Designing a minibinder against a rubrerythrin domain

The target is a Clostridium protein containing a rubrerythrin diiron-binding domain, and the sequence used may cover only part of it.

Target sequence: MPYDIVDLINRVIDIENKVIEIYINVNKKYDSSSYFKIFSKIFMKYEKEKIDYFNSLKMRLNKERIKEIDIYIYDKISSLIAEFNGKISTNCYKDKNVKEFIECVLNMNKDIRALFIDIRGRMIQKNGDGDSYEYEILTDIIKMEEKYIEDLEKVHKQ

The starting binder has 94 residues: DAKKKIKKAIKKLKKFRKKVLKFDERASDFLHSQLAEAIEALERLLADMDDGDDDDDDDDDLIELINLLVALMEMLFDRGVEAVARRRFRRRRR

Modelled complex:
Amino acid sequence: MPYDIVDLINRVIDIENKVIEIYINVNKKYDSSSYFKIFSKIFMKYEKEKIDYFNSLKMRLNKERIKEIDIYIYDKISSLIAEFNGKISTNCYKDKNVKEFIECVLNMNKDIRALFIDIRGRMIQKNGDGDSYEYEILTDIIKMEEKYIEDLEKVHKQ
Amino acid sequence: DAKKKIKKAIKKLKKFRKKVLKFDERASDFLHSQLAEAIEALERLLADMDDGDDDDDDDDDLIELINLLVALMEMLFDRGVEAVARRRFRRRRR
């Protein structure tokens, strides 16, 4: 079924892969101490675990409950994702100490969370119902991202 | 007193590495590899150090770096421990 929640999850996986590419490029650009390379590898590992979460989510969806997303709503979502992809860059990571590097990671994930929240909000426009299957799935995605942000904030505060 | 701080950081990383080795091999292989790399880097730095080095500010930055690295690795380790525990519950339910 085109333009459904499975397709949207695939678009989200593409975002996480672009984040991995950012860490690869940061690692290449900054021929620095092995510690920054280790940090990059750790954050890439976290992104791979997010992708595993998304793939697992797709496998456990009840396909009979999935509905096609309204084409007008989906077009707006596509524009939000394209705008987000246009904003992400390696610039934040240039000439950073480790704490500033973690702050860049944290801010990027807050922007990802904001994107997920905006997408979810658009799912309820017509019916005003916050308990559709798609809304439930996006709520779980947001909770996963919020847990990661919360954990990163604890590390950053040290 | 930079040598003492680096030796303490190496000891902290080695202690965490022992903790990682006691758990799930799949989740721990990545952490073991990165801990070994970090320990090796610190041991090389220690071997190259002059006893009369007066640059204490760089050493404080390094200790903060190691503390942040350990915290990130502990976060990843804890997620692995929770996942193993959840799988054992599901198997015993049937």
């Amino acid at each position: 079924m085109p333009y459904d929640i499975v397709d949207l999850i695939n678009r989200v996986i593409d975002i996480e892969n672009k984040v991995i590419e950012i860490y690869i490029n940061v690692n290449k650009k900054y021929d620095s101490s092995s510690y920054f390379k280790i940090f990059s590898k750790i954050f890439m590992k976290y992104e791979k675990e997010k992708i595993d979460y998304f793939n697992s989510l797709k496998m456990r969806l009840n396909k009979e409950r999935i509905k096609e997303i309204d084409i007008y709503i989906y077009d707006k979502i596509s524009s939000l994702i394209a705008e987000f992809n246009g904003k992400i860059s390696t610039n934040c990571y240039k000439d950073k100490n480790v704490k500033e590097f973690i702050e860049c990671v944290l801010n990027m994930n807050k922007d990802i969370r904001a994107l997920f929240i905006d997408i979810r909000g658009r799912m309820i426009q017509k019916n005003g119902d916050g308990d559709s299957y798609e809304y439930e799935i996006l709520t779980d995605i947001i909770k996963m991202e919020e847990k990661y942000i919360e954990d990163l904030e604890k590390v950053h505060k040290q | 007193d930079a040598k003492k701080k680096i030796k303490k950081a190496i000891k902290k990383l080695k202690k965490f590495r022992k903790k990682v080795l006691k758990f799930d091999e799949r989740a721990s292989d990545f952490l073991h590899s990165q801990l070994a790399e970090a320990i090796e880097a610190l041991e090389r730095l220690l071997a190259d150090m002059d006893d009369g080095d007066d640059d204490d500010d760089d050493d404080d930055d390094l200790i903060e770096l190691i503390n942040l690295l350990v915290a990130l690795m502990e976060m990843l380790f804890d997620r692995g421990v929770e996942a193993v525990a959840r799988r054992r519950f599901r198997r015993r339910r049937r």

The target's site is mostly helical. Tyr35, Ile38, Phe39, Ile42, Tyr46, Ile102 and Val155 supply greasy and aromatic surface, alongside charged Lys41, Lys45, Glu49, Lys99 and Asp151. The binder faces it with helices 2 and 3.

Every structure and binding effect described here is predicted by computation, not measured. Each step changes the binder in the incumbent, the best design so far, and is judged against it.

1. Problem: What do p.Ala27Asp in helix 2 and p.Leu76Val in helix 3 do to the starting design? Solution: Predicted binding is essentially unchanged, and neither is kept. Asp27 forms a salt bridge with target Lys45, which alanine cannot, but sits near the like-charged target Glu49, so attraction and repulsion may cancel. Val76 retains leucine's contacts with target Lys45 and Tyr46.

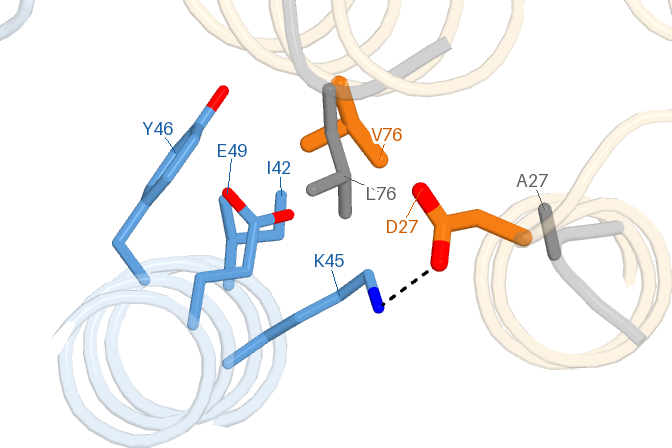
Changes p.Leu76Val and p.Ala27Asp near target Ile42, Lys45, Tyr46 and Glu49, with old side chains gray, new ones orange and target residues blue. Throughout, dashed lines are the polar contacts of just the one model drawn; only those that persist from model to model count as bonds in the text.

2. Problem: How does the binder fare with p.Phe30Trp in helix 2 and p.Leu65Val in helix 3? Solution: It is predicted to bind worse, so the incumbent stays. Trp30 lies against target Lys41, Ile42 and Lys45, and Val65 against target Tyr35, Phe39 and Val98, just as their predecessors do. Binder Gln34 slips off target Lys41, but the contacts offer no clear explanation.

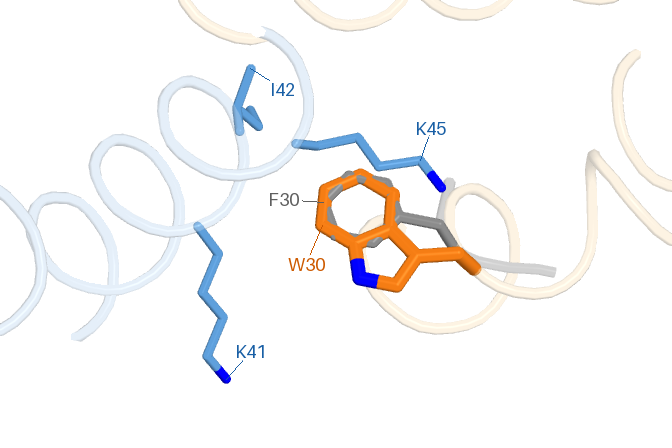
Change p.Phe30Trp beside target Lys41, Ile42 and Lys45.

3. Problem: What if p.Ala27Asp is paired with p.Leu68Trp in helix 3? Solution: Predicted binding is improved, and both enter the incumbent. Trp68 keeps leucine's contacts with target Phe39, Lys99, Ile102 and Val155, reaches His156, and hydrogen-bonds to the target backbone at Val155 and Gln158. Asp27 again pairs with target Lys45. The larger ring plausibly covers more surface, though its share of the gain is not isolated.

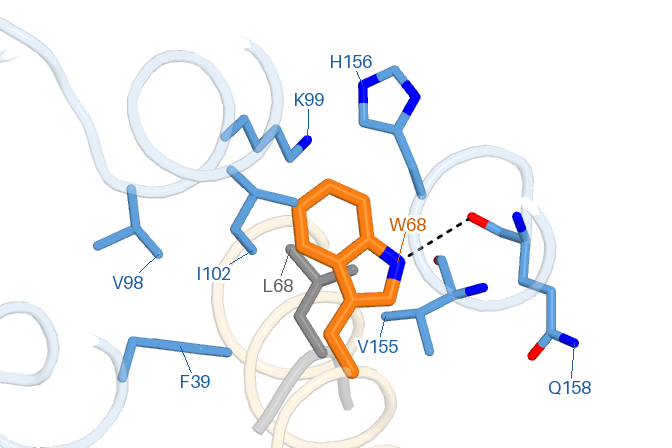
Change p.Leu68Trp among target Phe39, Lys99, Ile102, Val155, His156 and Gln158.

4. Problem: What follows from p.Gln34Met in helix 2 together with p.Trp68Met? Solution: This design is predicted to bind better and becomes the incumbent. Where Gln34 only grazes the target, Met34 rests on target Ile42 and Lys41, whose long stem is itself greasy. Met68 gives up the ring's hydrogen bonds but nestles against target Lys99, Ile102, Val155 and Gln158, while binder Asp27 loses its salt bridge. Flexible, nonpolar packing seems to outweigh those polar losses.

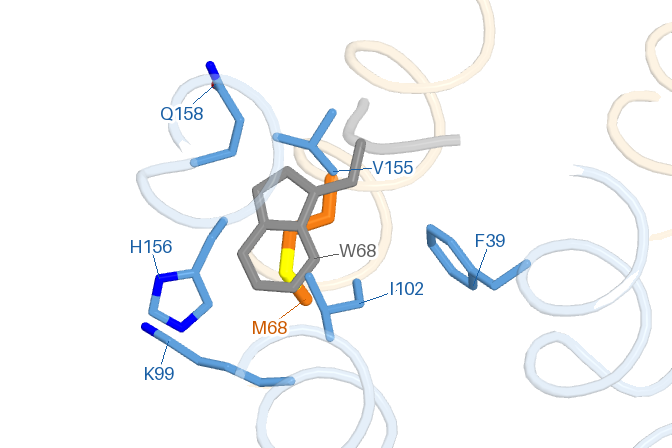
Change p.Trp68Met among target Phe39, Lys99, Ile102, Val155, His156 and Gln158.

5. Problem: What is the effect of the neighboring helix 2 changes p.Ala41Met and p.Leu42Val? Solution: Predicted binding is reduced, and both are dropped. Met41 adds target Ile38 to alanine's contact with target Tyr35, while Val42 loses leucine's faint touch on that tyrosine. Binder Leu69 also leaves it, so the longer methionine may disturb the packing around the ring.

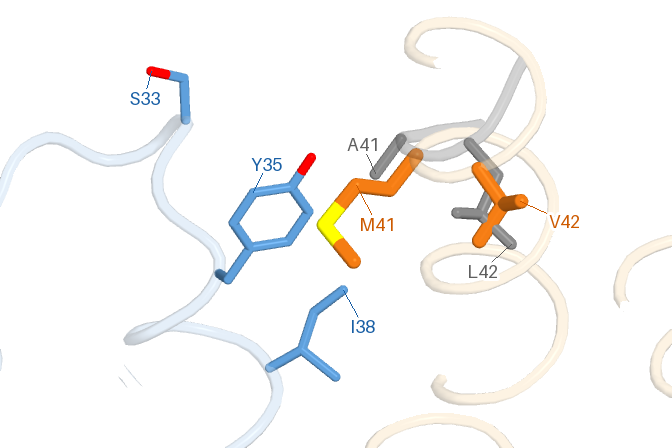
Changes p.Ala41Met and p.Leu42Val near target Ser33, Tyr35 and Ile38.

6. Problem: What comes of p.Asn67His and p.Met73Leu, both in helix 3? Solution: Predicted binding stays about level, and the incumbent stands. His67 only brushes target Gln158, which asparagine lies against. Leu73 takes over methionine's contact with target Ile42, suggesting that either greasy side chain serves here.

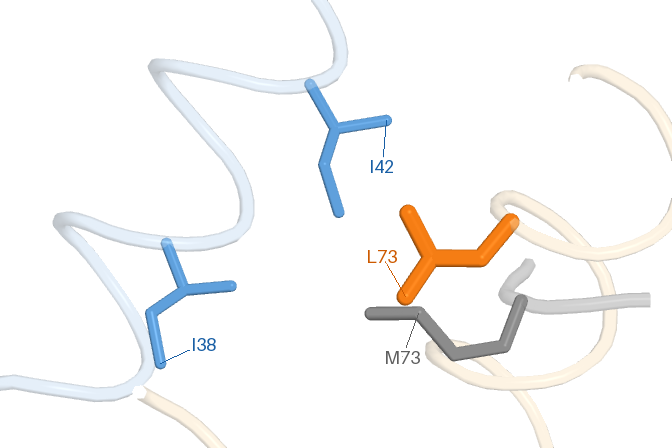
Change p.Met73Leu beside target Ile38 and Ile42.

7. Problem: How does helix 2 respond to p.Met34Tyr and p.Leu45Ile? Solution: The design is predicted to bind far worse and is set aside. Tyr34 adds target Lys45 to methionine's partners, and Ile45 meets target Tyr35 more fully than leucine does. However, binder Phe30 loses target Ile42, and binder Ala41 loses target Tyr35. A rigid ring at 34 may displace its neighbors.

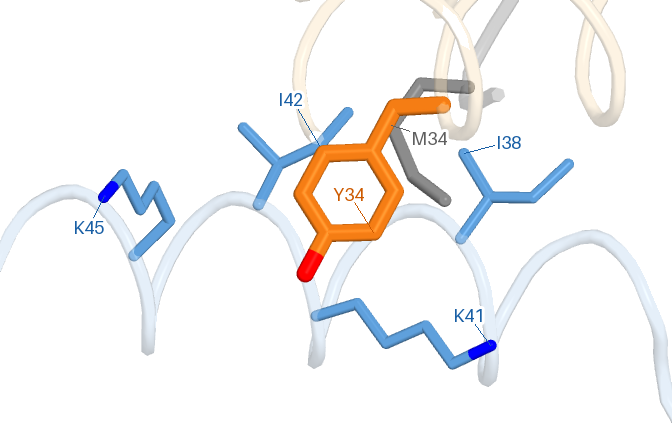
Change p.Met34Tyr beside target Ile38, Lys41, Ile42 and Lys45.

8. Problem: Where do p.Leu42Phe in helix 2 and p.Arg79Ile in helix 3 lead? Solution: They reduce predicted binding, and neither is carried forward. Phe42 makes fuller contact with target Tyr35. Arg79, though, lies along target Tyr46 and pairs with target Glu49, whereas short, uncharged Ile79 hardly reaches the former and cannot pair with the latter. That loss may outweigh the new aromatic contact.

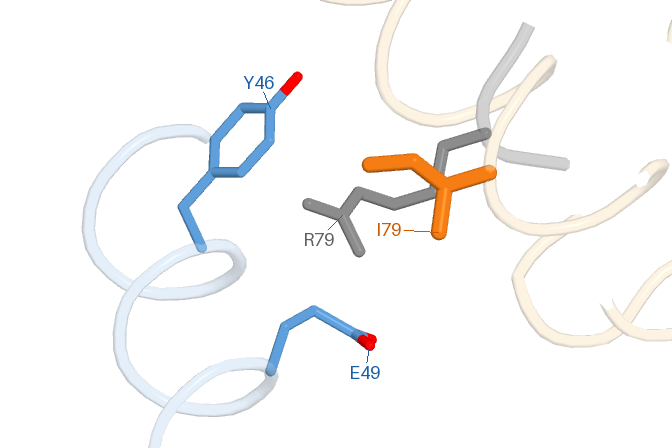
Change p.Arg79Ile near target Tyr46 and Glu49.

9. Problem: What happens when helix 3 takes p.Glu64Tyr and p.Leu76Tyr? Solution: Predicted binding is greatly reduced, so the incumbent remains. Tyr64 still touches target Lys99 but lacks glutamate's salt bridge. Tyr76 rests on target Tyr46 instead of Ile42. Binder Phe30, Met34 and Glu37 also lose contacts, suggesting that the added bulk unsettles helix 2.

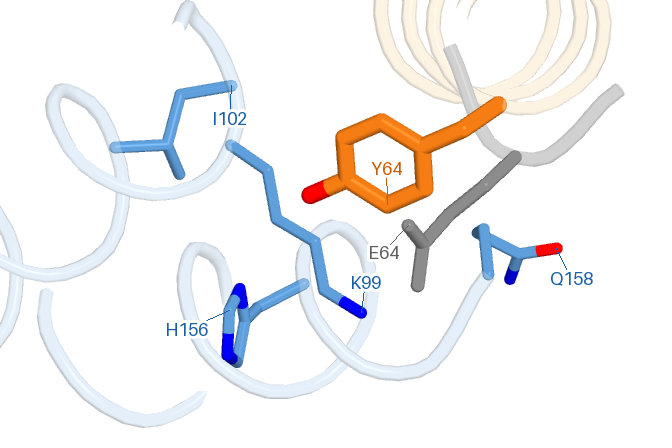
Change p.Glu64Tyr near target Lys99, Ile102, His156 and Gln158.

10. Problem: What do p.Leu72Val and p.Asp78Arg in helix 3 bring about? Solution: The pair is predicted to bind better and joins the incumbent. Val72 keeps leucine's contacts with target Phe39, Ile42 and Val155. Asp78 has no steady partner, but long, positive Arg78 forms a salt bridge with target Asp151. Binder Leu76 also settles onto target Lys45 and Tyr46. Charge matching and a closer fit could both contribute.

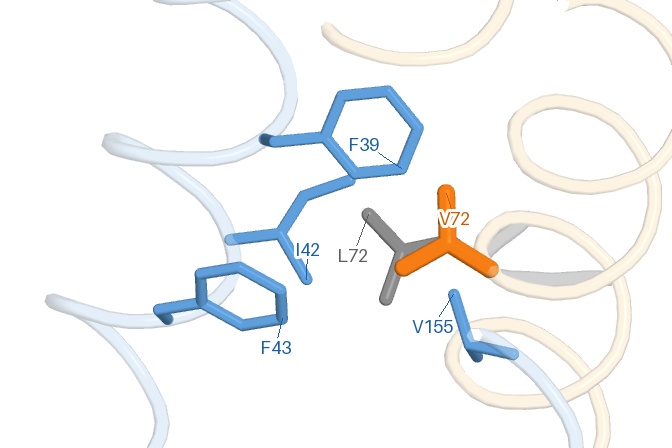
Change p.Leu72Val among target Phe39, Ile42, Phe43 and Val155.

11. Problem: How do p.Leu45Gln in helix 2 and p.Glu64Gln in helix 3 compare with the incumbent? Solution: They leave predicted binding much the same and are not adopted. Gln45 turns a faint contact with target Tyr35 into a hydrogen bond. Gln64 forfeits the salt bridge to target Lys99 but hydrogen-bonds to the backbone of target Gln158. The polar gains and loss appear to balance.

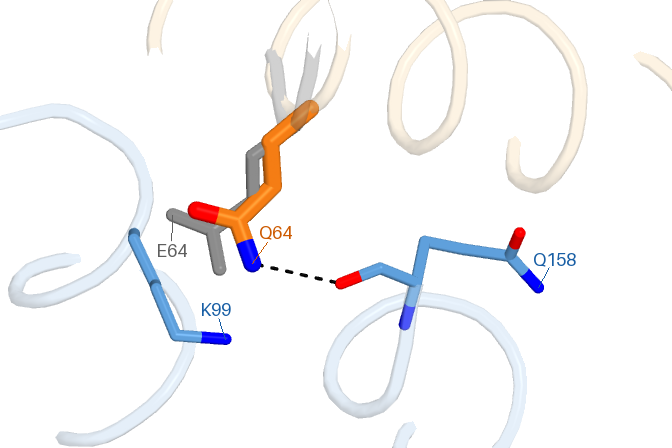
Change p.Glu64Gln beside target Lys99 and Gln158.

12. Problem: What results from combining p.Leu42Phe with p.Glu64Phe? Solution: The combination is predicted to bind worse and is discarded. This time Phe42 finds no steady partner. Phe64 touches target Lys99 with no salt bridge, and binder Met68 leaves that lysine. Since glutamine is tolerated at 64, the trouble may be a bulky ring in a polar spot rather than lost charge alone.

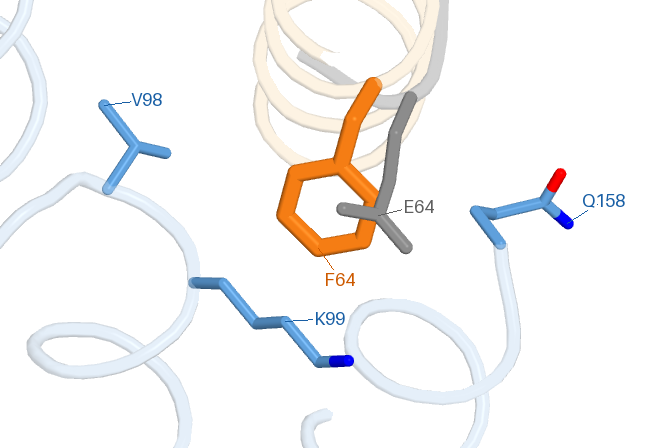
Change p.Glu64Phe near target Val98, Lys99 and Gln158.

13. Problem: What about p.Phe30Arg in helix 2 with p.Ala71Val in helix 3? Solution: Predicted binding is sharply reduced, and the incumbent holds. Val71 adds target Lys154 to alanine's contacts with target Val155 and Gln158. Arg30 loses all of phenylalanine's packing against target Lys41, Ile42 and Lys45. A positive side chain facing lysines is the likelier cause, although valine is not tested alone.

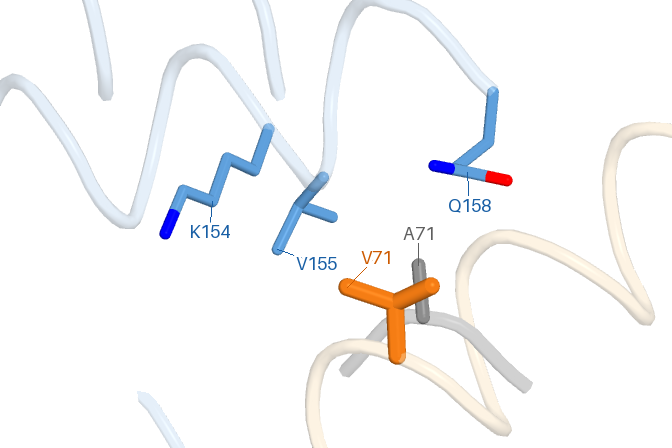
Change p.Ala71Val beside target Lys154, Val155 and Gln158.

14. Problem: How does the design take p.Met34Trp and p.Arg78Glu? Solution: It is predicted to bind far worse, and both are rejected. Trp34 trades target Lys41 for packing and a backbone hydrogen bond at target Ile38, while binder Glu37 loses Ile38 and binder Met73 loses target Ile42. As with tyrosine, crowding is plausible. Glu78, being negative, cannot replace arginine's salt bridge to target Asp151.

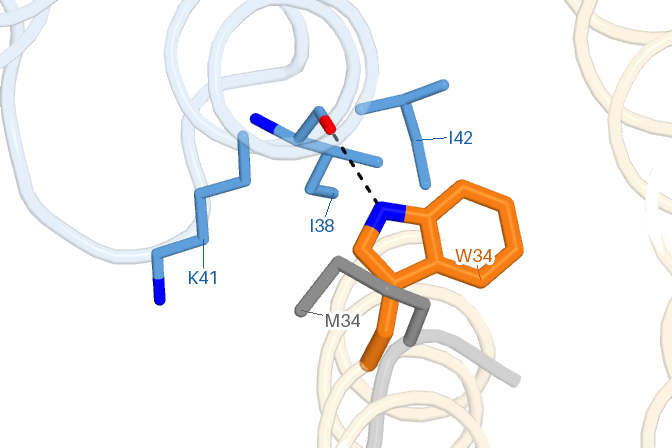
Change p.Met34Trp beside target Ile38, Lys41 and Ile42.

15. Problem: What is the outcome of p.Glu37Arg in helix 2 and p.Leu76Glu in helix 3? Solution: Predicted binding is reduced, leaving the incumbent in place. Arg37 puts a like charge beside target Lys41, where glutamate makes a salt bridge. Glu76 pairs with target Lys45 and hydrogen-bonds to target Tyr46, but gives up leucine's greasy packing, including that on target Ile42. Either cost could explain the decline.

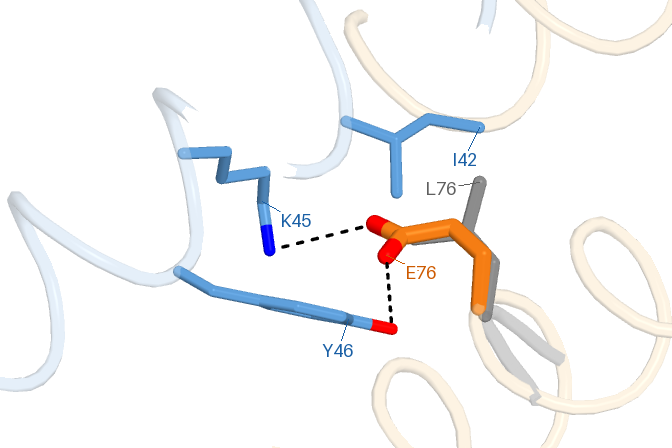
Change p.Leu76Glu beside target Ile42, Lys45 and Tyr46.

16. Problem: What do we get from p.Glu37Gln with p.Leu69His in helix 3? Solution: Predicted binding hardly moves, so neither is retained. Gln37 stays on target Ile38 without the salt bridge to target Lys41, and His69 keeps leucine's contacts with target Tyr35 and Phe39. Neutrality at 37 thus seems acceptable, and repulsion the more likely concern with arginine.

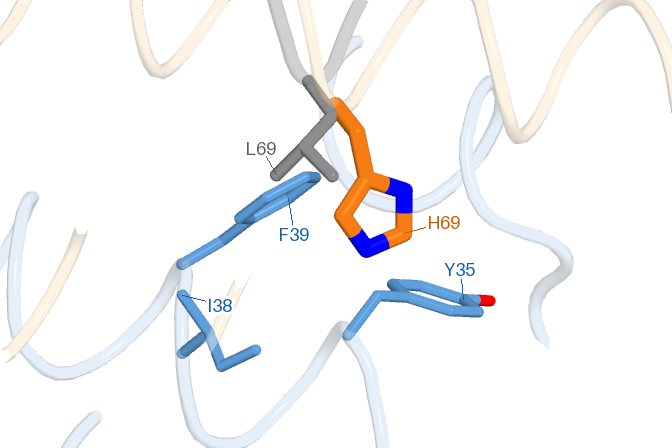
Change p.Leu69His beside target Tyr35, Ile38 and Phe39.

17. Problem: What if p.Glu40Asp in helix 2 and p.Glu64Asp shorten two acidic side chains? Solution: Predicted binding is about the same, and the incumbent is kept. Asp40 loses only a glancing contact with target Ser33. Asp64 preserves both the packing and the salt bridge with target Lys99, so the shorter acid apparently reaches far enough.

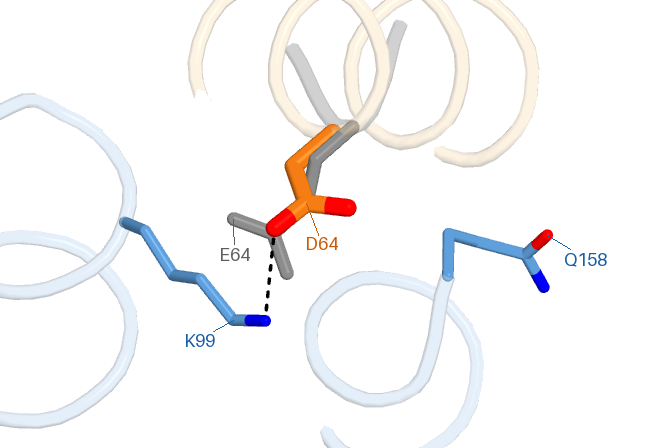
Change p.Glu64Asp beside target Lys99 and Gln158.

The best design overall comes from step 10 and carries p.Ala27Asp, p.Gln34Met, p.Leu68Met, p.Leu72Val and p.Asp78Arg. It is predicted to bind far better than the start, and its modelled interface is confident.

Final sequence: DAKKKIKKAIKKLKKFRKKVLKFDERDSDFLHSMLAEAIEALERLLADMDDGDDDDDDDDDLIELINMLVAVMEMLFRRGVEAVARRRFRRRRR

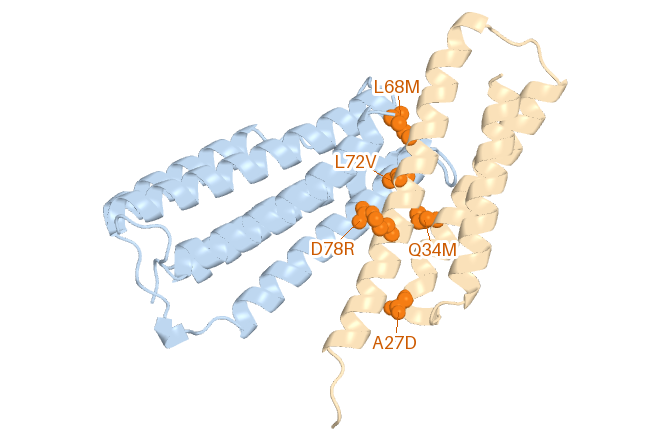
The whole final complex, with the target pale blue, the binder pale orange and side chains that differ from the start as orange spheres.

What does this target want? Because the changes come in pairs, single-position preferences are inferences. The predictions favor a greasy core of moderate-sized side chains. Binder Phe30 and Met34 cover target Lys41 and Ile42, and binder Leu65 and Leu69 meet target Tyr35. Binder Met68 and Val72 lie across target Phe39 and Val155, with binder Met73 and Leu76 on target Ile42.

Around that core, the predictions favor arginines at binder 78 and 79, near target Asp151 and Glu49, and acids or glutamine at binder 37 and 64, facing target Lys41 and Lys99. They argue against aromatic rings at binder 34, 42, 64 and 76, positive charge at 30 and 37, and acids at 76 and 78. Above all, they disfavor extra bulk that wins a new contact while costing its neighbors theirs.